Q: The target is the phosphocarrier protein HPr from Eubacterium.

Target sequence: MKSFKHNIKDELGLHARPASVLATEAKKYSSKITVTANDKTVDGASMIGLMTMALKHGQEITINIEGDDEDNAYAGLQALCQESV

Starting minibinder: SRLVEELKEAAKRGDIKRMKRLAKELMKMMMEMESPEERRRIIREIENLAREKEREGRGKLAYLLDALVAAAIEGPSEKTLEFVLEIFEKFQ

Structure prediction before any mutation:
Amino acid sequence: MKSFKHNIKDELGLHARPASVLATEAKKYSSKITVTANDKTVDGASMIGLMTMALKHGQEITINIEGDDEDNAYAGLQALCQESV
Amino acid sequence: SRLVEELKEAAKRGDIKRMKRLAKELMKMMMEMESPEERRRIIREIENLAREKEREGRGKLAYLLDALVAAAIEGPSEKTLEFVLEIFEKFQ
Repeated sequence: MKSFKHNIKDELGLHARPASVLATEAKKYSSKITVTANDKTVDGASMIGLMTMALKHGQEITINIEGDDEDNAYAGLQALCQESV
Repeated sequence: SRLVEELKEAAKRGDIKRMKRLAKELMKMMMEMESPEERRRIIREIENLAREKEREGRGKLAYLLDALVAAAIEGPSEKTLEFVLEIFEKFQ
């Protein structure tokens, strides 16, 4: 299991564009990917799940990754978040 | 569609309560829709509206419209309808 924290950079929060980007990347991996914020955990591959949290600019999220390709998912999701979330 | 035009008018006025009612009607219509092409057309119109509100600096309205887009893309259902209504409640 691997995890990392990220602070949302998008001024509109985790809205459809960054949520779509994150969910699409998460779908590339066989690992189970979840996002935790505000004491709630949602499926990281679910765009509507991500948006349900209504997260704002600057809020911290935790990305949780567990699976056979978790090392690849960790690297890919970390880079994606730094660039686009 | 008539519902999309009404949604555009409600968004122009910032009428979130009316947008919520129209979003519910649109989701129900899309749940019964048999044409994937027509559904994609409706989604694209709502997405264009969301981008318009984003460009205008109306981030709250853009977020609400994007929630509707996200629900429709994932698949119109009672579950995704509940998601849409929950998001609208958080922004009222």

A: All structures and binding effects here are computed, not measured, and may be mistaken.

Q: What does E54G+A70Y+E74F do? Binder E54 touches target L12 and forms a salt bridge with R17, while A70 and E74 rest against target M47 and I48, respectively.

A: This mutant ranks lower than the starting design, which remains the reference. Its placement is uncertain, but losing the salt bridge or crowding the interface with rings could be responsible.

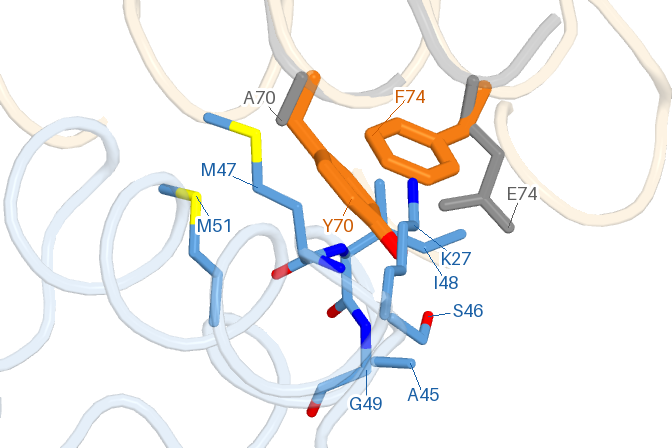
A70Y+E74F overlaid on the reference pose near target M47 and I48, with old side chains gray, new ones orange and target residues blue. Each close-up shows one of several predicted models, with close polar atoms joined by dashes; the text goes by what most predictions agree on, which may be fewer bonds.

Q: And E54K+E86V+I87M? Besides the change at E54, it replaces E86, which has no stable contact, and I87, which grazes target M51 and T52.

A: It is predicted to destabilize the complex. No reliable geometry emerges, though lysine might repel target R17.

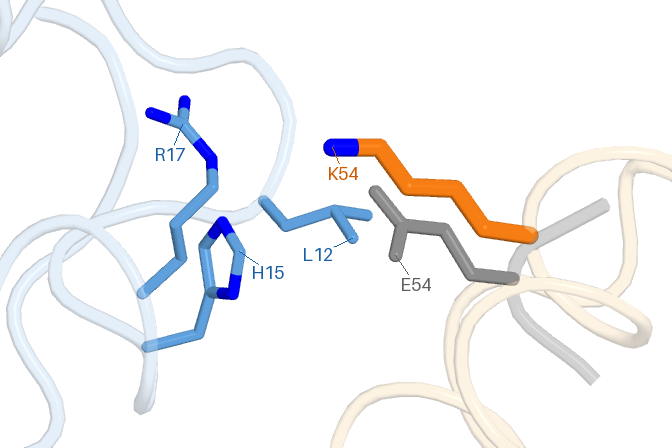
E54K beside target L12, H15 and R17.

Q: What about G59S+A70S+E86N? G59 brushes target L12, A70 meets target M47, and E86 lacks a steady partner.

A: The ranking drops, and the new contacts are unclear. A polar serine may suit the target's greasy M47 less than alanine does.

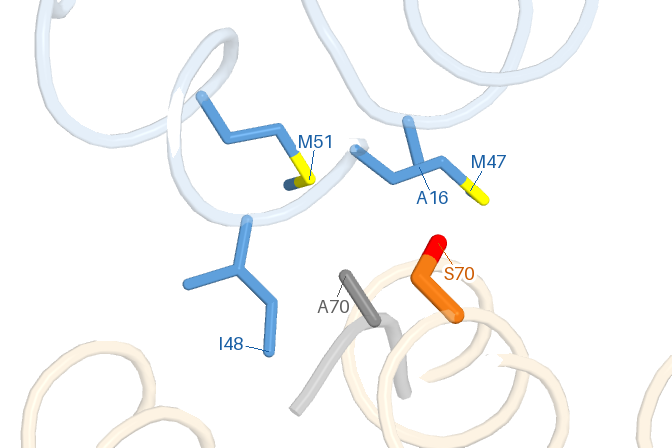
A70S with target A16, M47, I48 and M51.

Q: How does E74K+I87V+K90I fare? E74 and I87 border the target's helix from I48 to T52. K90 hydrogen-bonds to the target's T52 backbone, close to its similarly charged K40.

A: It ranks lower, with no dependable placement. Isoleucine's side chain cannot make that hydrogen bond, which may contribute.

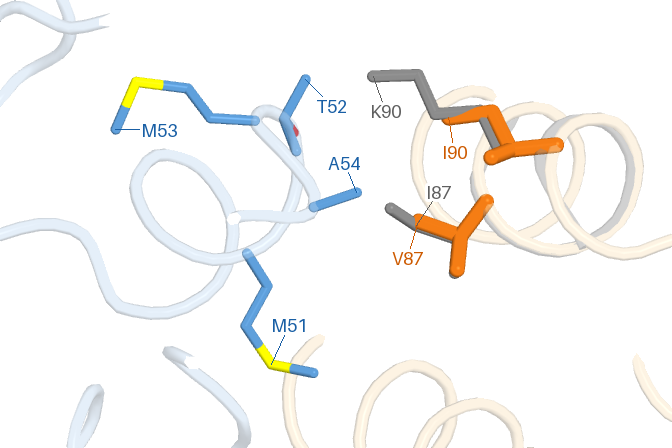
K90I+I87V overlaid on the reference pose near target M51, T52 and M53.

Q: M29L+I87V changes a helix 2 residue with no steady target contact, plus the lightly touching I87. What follows?

A: A less stable complex is predicted. The binding arrangement is unresolved, and the old contacts offer little explanation.

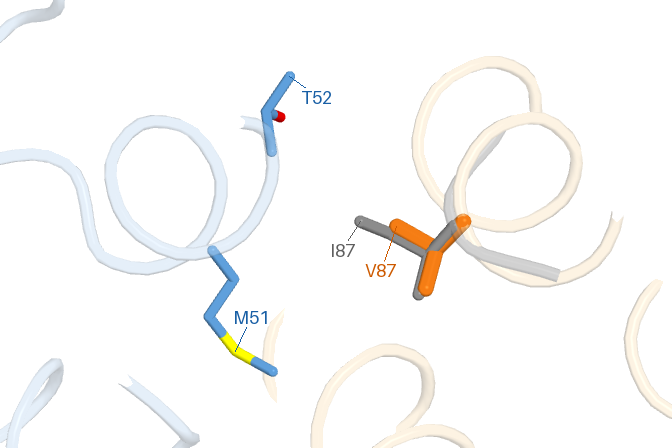
I87V overlaid on the reference pose beside target M51 and T52.

Q: And R51M+Y63F? Binder R51 sits near the target's positive R17. Y63 lies against target H15 and M51, hydrogen-bonding to the latter's backbone.

A: The ranking is about level, so the reference stays. The pose is uncertain, but relief of charge repulsion might offset losing the hydroxyl's bond.

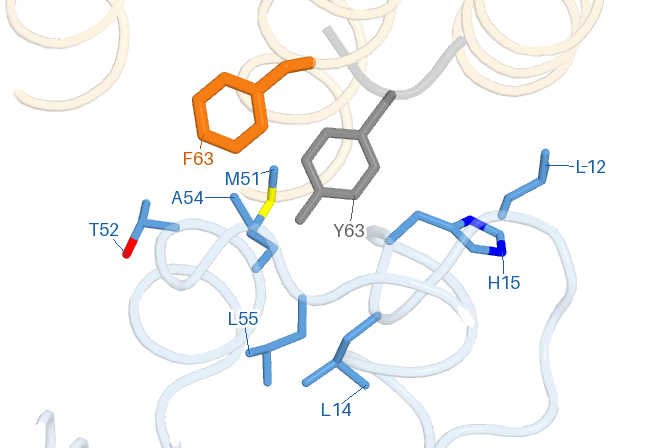
Y63F among target L14, H15 and M51.

Q: What if that replacement comes within Y63F+D66E+A70I? D66 contacts target A16, and A70 target M47.

A: This combination ranks lower. Without a trustworthy structure, one guess is that larger side chains crowd helix 4's contact face while the tyrosine's bond is missing.

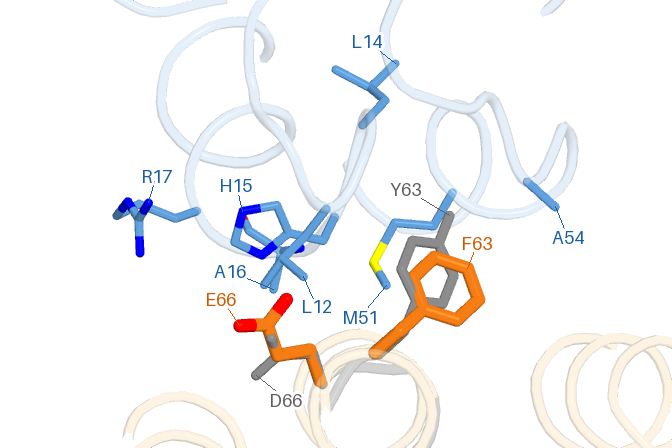
Y63F+D66E overlaid on the reference pose near target H15, A16 and M51.

Q: Y63M+E86D removes the ring beside target H15 and M51 and shortens the unpartnered E86. What happens?

A: Destabilization is predicted, with no clear docking. Flexible methionine may be a poor substitute for tyrosine's flat ring and hydroxyl.

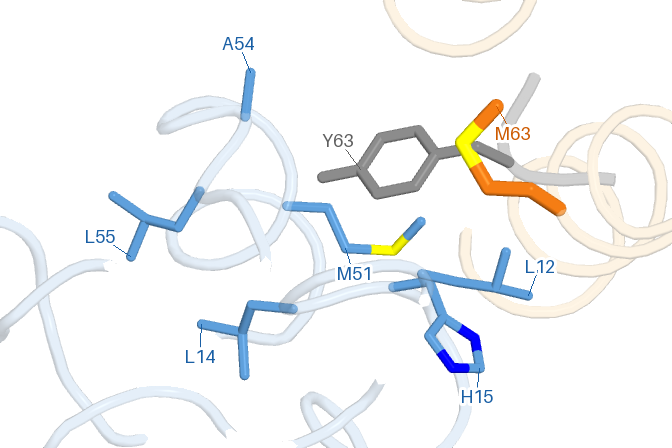
Y63M among target L14, H15 and M51.

Q: How about E54D+A71R+F83L? E54 pairs with target R17, A71 skims target I48, and F83 covers target I48, M51 and T52.

A: It ranks below the reference. Its contacts cannot be assigned, but arginine could be too large beside target I48, or aspartate too short for the salt bridge.

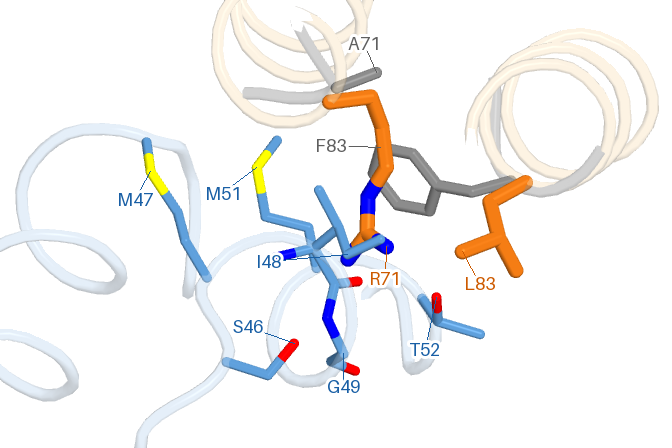
F83L+A71R overlaid on the reference pose near target I48, M51 and T52.

Q: And A67V+A71V+F91L? The old residues lightly touch target M51, I48 and A54, respectively.

A: The mutant ranks lower and has no reliable pose. Branched valines favor helices less than alanines do, so they may strain helix 4.

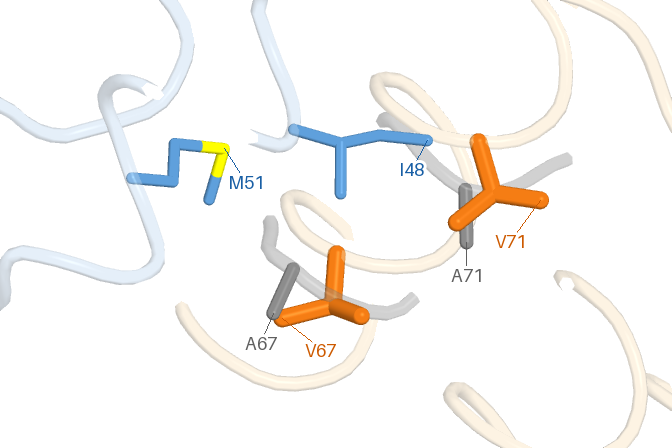
A67V+A71V beside target I48 and M51.

Q: What does A67V+A70W+F83L do where the binder faces target M47, I48, M51 and T52?

A: It is expected to destabilize the complex. The geometry is doubtful, though added bulk on helix 4 may hold the surfaces apart.

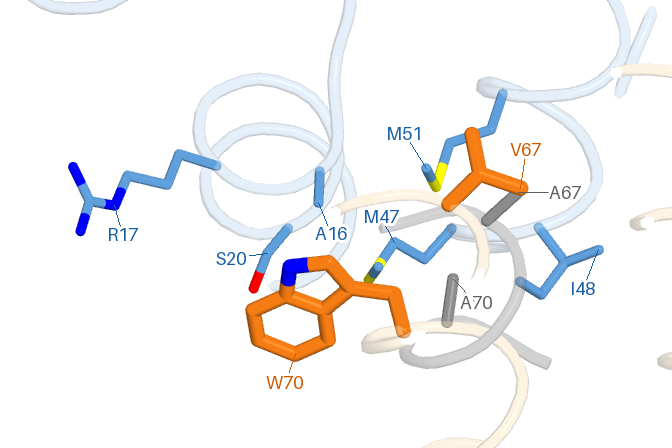
A70W+A67V near target A16, M47, I48 and M51.

Q: E54R+E74R reverses the charges beside target R17 and I48. How does it compare?

A: It ranks lower, and no convincing arrangement appears. Repulsion from target R17 is plausible, although neither replacement is isolated.

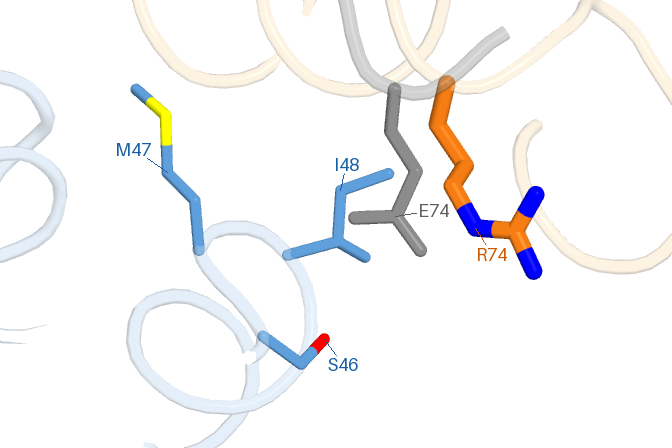
E74R beside target S46, M47 and I48.

Q: What about D66W+K90W, at the contacts with target A16 and the target's T52 backbone?

A: The predicted complex is less stable. Where the rings settle is unclear, and they may simply be too bulky.

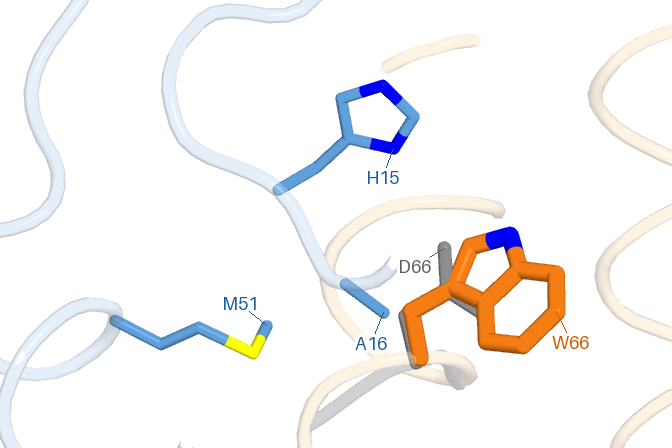
D66W overlaid on the reference pose near target H15, A16 and M51.

Q: And A62S+I73E+F83K? Neither A62 nor I73 has a steady target contact, while F83 lies across target I48, M51 and T52.

A: It ranks far higher and becomes the reference. S62 and E73 still lack steady partners, and K83 lies along target I48, G49 and T52. Binder A70 and A71 now nestle against target I48, while E74 leaves it to hydrogen-bond with target S46. E54 loses its packing against target L12. Replacing a rigid ring with a slender chain may let the helices seat more closely, but the gain cannot be assigned to one replacement.

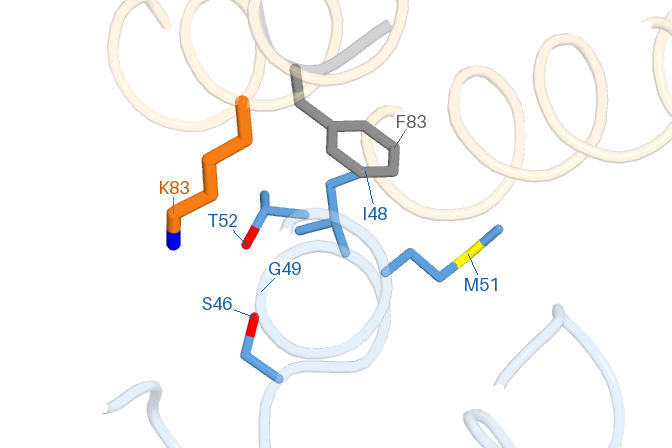
F83K with target I48, G49, M51 and T52.

Q: From this reference, what does A71N+T80L do? A71 presses against target I48, which T80 only grazes.

A: It ranks far lower. N71 hardly reaches target I48, and L80 has no steady contact. Y63 gains a hydrogen bond to the target's L14 backbone, but E74 loses its hold on target S46 and E86 its packing against target T52. The larger, polar asparagine may spoil the close fit around the target's isoleucine.

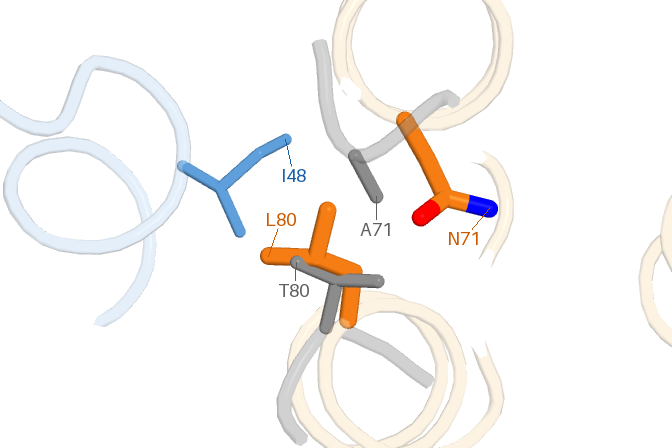
A71N+T80L beside target I48.

Q: And A70K+E74L+E86N? A70 contacts target M47 and I48, and E74 bonds to target S46. E86 now touches target T52 and forms a salt bridge with target K40.

A: Strong destabilization is predicted, and the binder cannot be placed reliably. Likely causes are the loss of both polar links and a charge pushed against a hydrophobic patch.

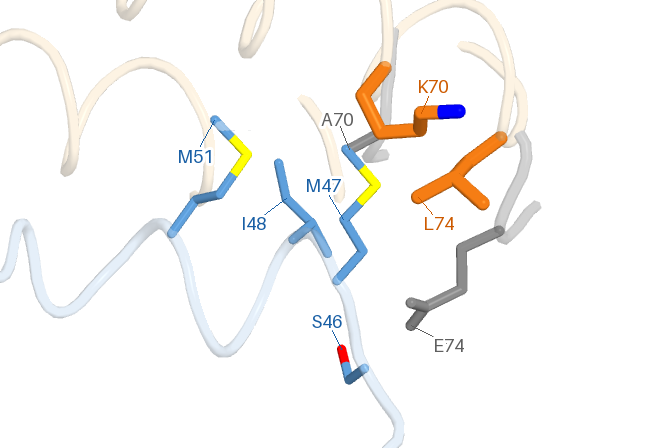
A70K+E74L near target S46, M47 and I48.

Q: What about G59H+I87V? G59 has no stable contact in this reference, and I87 rests on target M51 and T52.

A: The mutant ranks higher and becomes the reference. H59 reaches target L12, while V87 keeps only target T52. K90 trades its backbone hydrogen bond for packing against target T52 and M53, and E74 packs less against target S46 but keeps its hydrogen bond. The histidine contact may help, especially since I87V also appears in lower-ranked mutants, but neither replacement is tested alone.

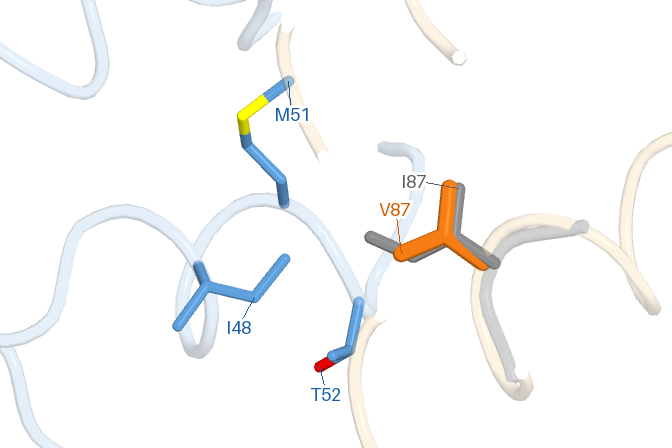
I87V near target I48, M51 and T52.

Q: Which design is best overall?

A: The one carrying G59H+A62S+I73E+F83K+I87V, which ranks far higher than the start and has a confidently predicted interface.

Final sequence: SRLVEELKEAAKRGDIKRMKRLAKELMKMMMEMESPEERRRIIREIENLAREKEREGRHKLSYLLDALVAAAEEGPSEKTLEKVLEVFEKFQ

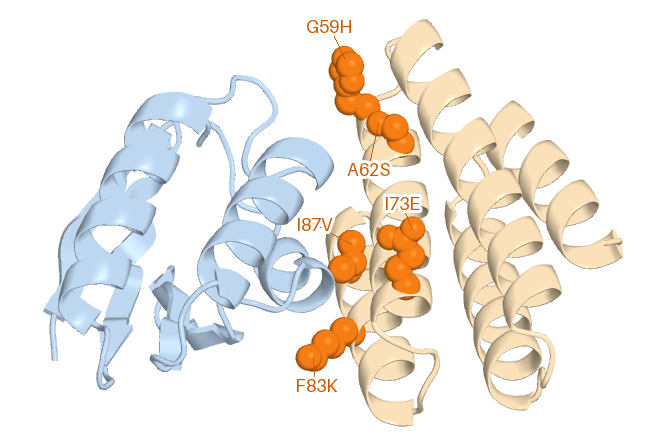
The whole final complex, with the target pale blue, the binder pale orange and side chains that differ from the start as orange spheres.

Q: What does this target want from a binder?

A: The predictions favor a close fit of binder helices 4 and 5 around target M47, I48, M51 and T52. Small alanines at binder positions 67, 70 and 71 meet the hydrophobic side chains, with slender K83 and compact V87 alongside. Rings line the edge: H59 on target L12, F91 on target A54, and Y63 on target H15 and M51, with its backbone hydrogen bond. Glutamates at 74 and 86 supply polar links to target S46 and K40, while D66 rests on target A16 and K90 on target T52 and M53.

Because the replacements come in groups, rules for single positions remain inferences. The predictions favor keeping those alanines small and the polar links intact, and avoiding charge reversals at binder 54 and 74 or tryptophans at 66 and 90.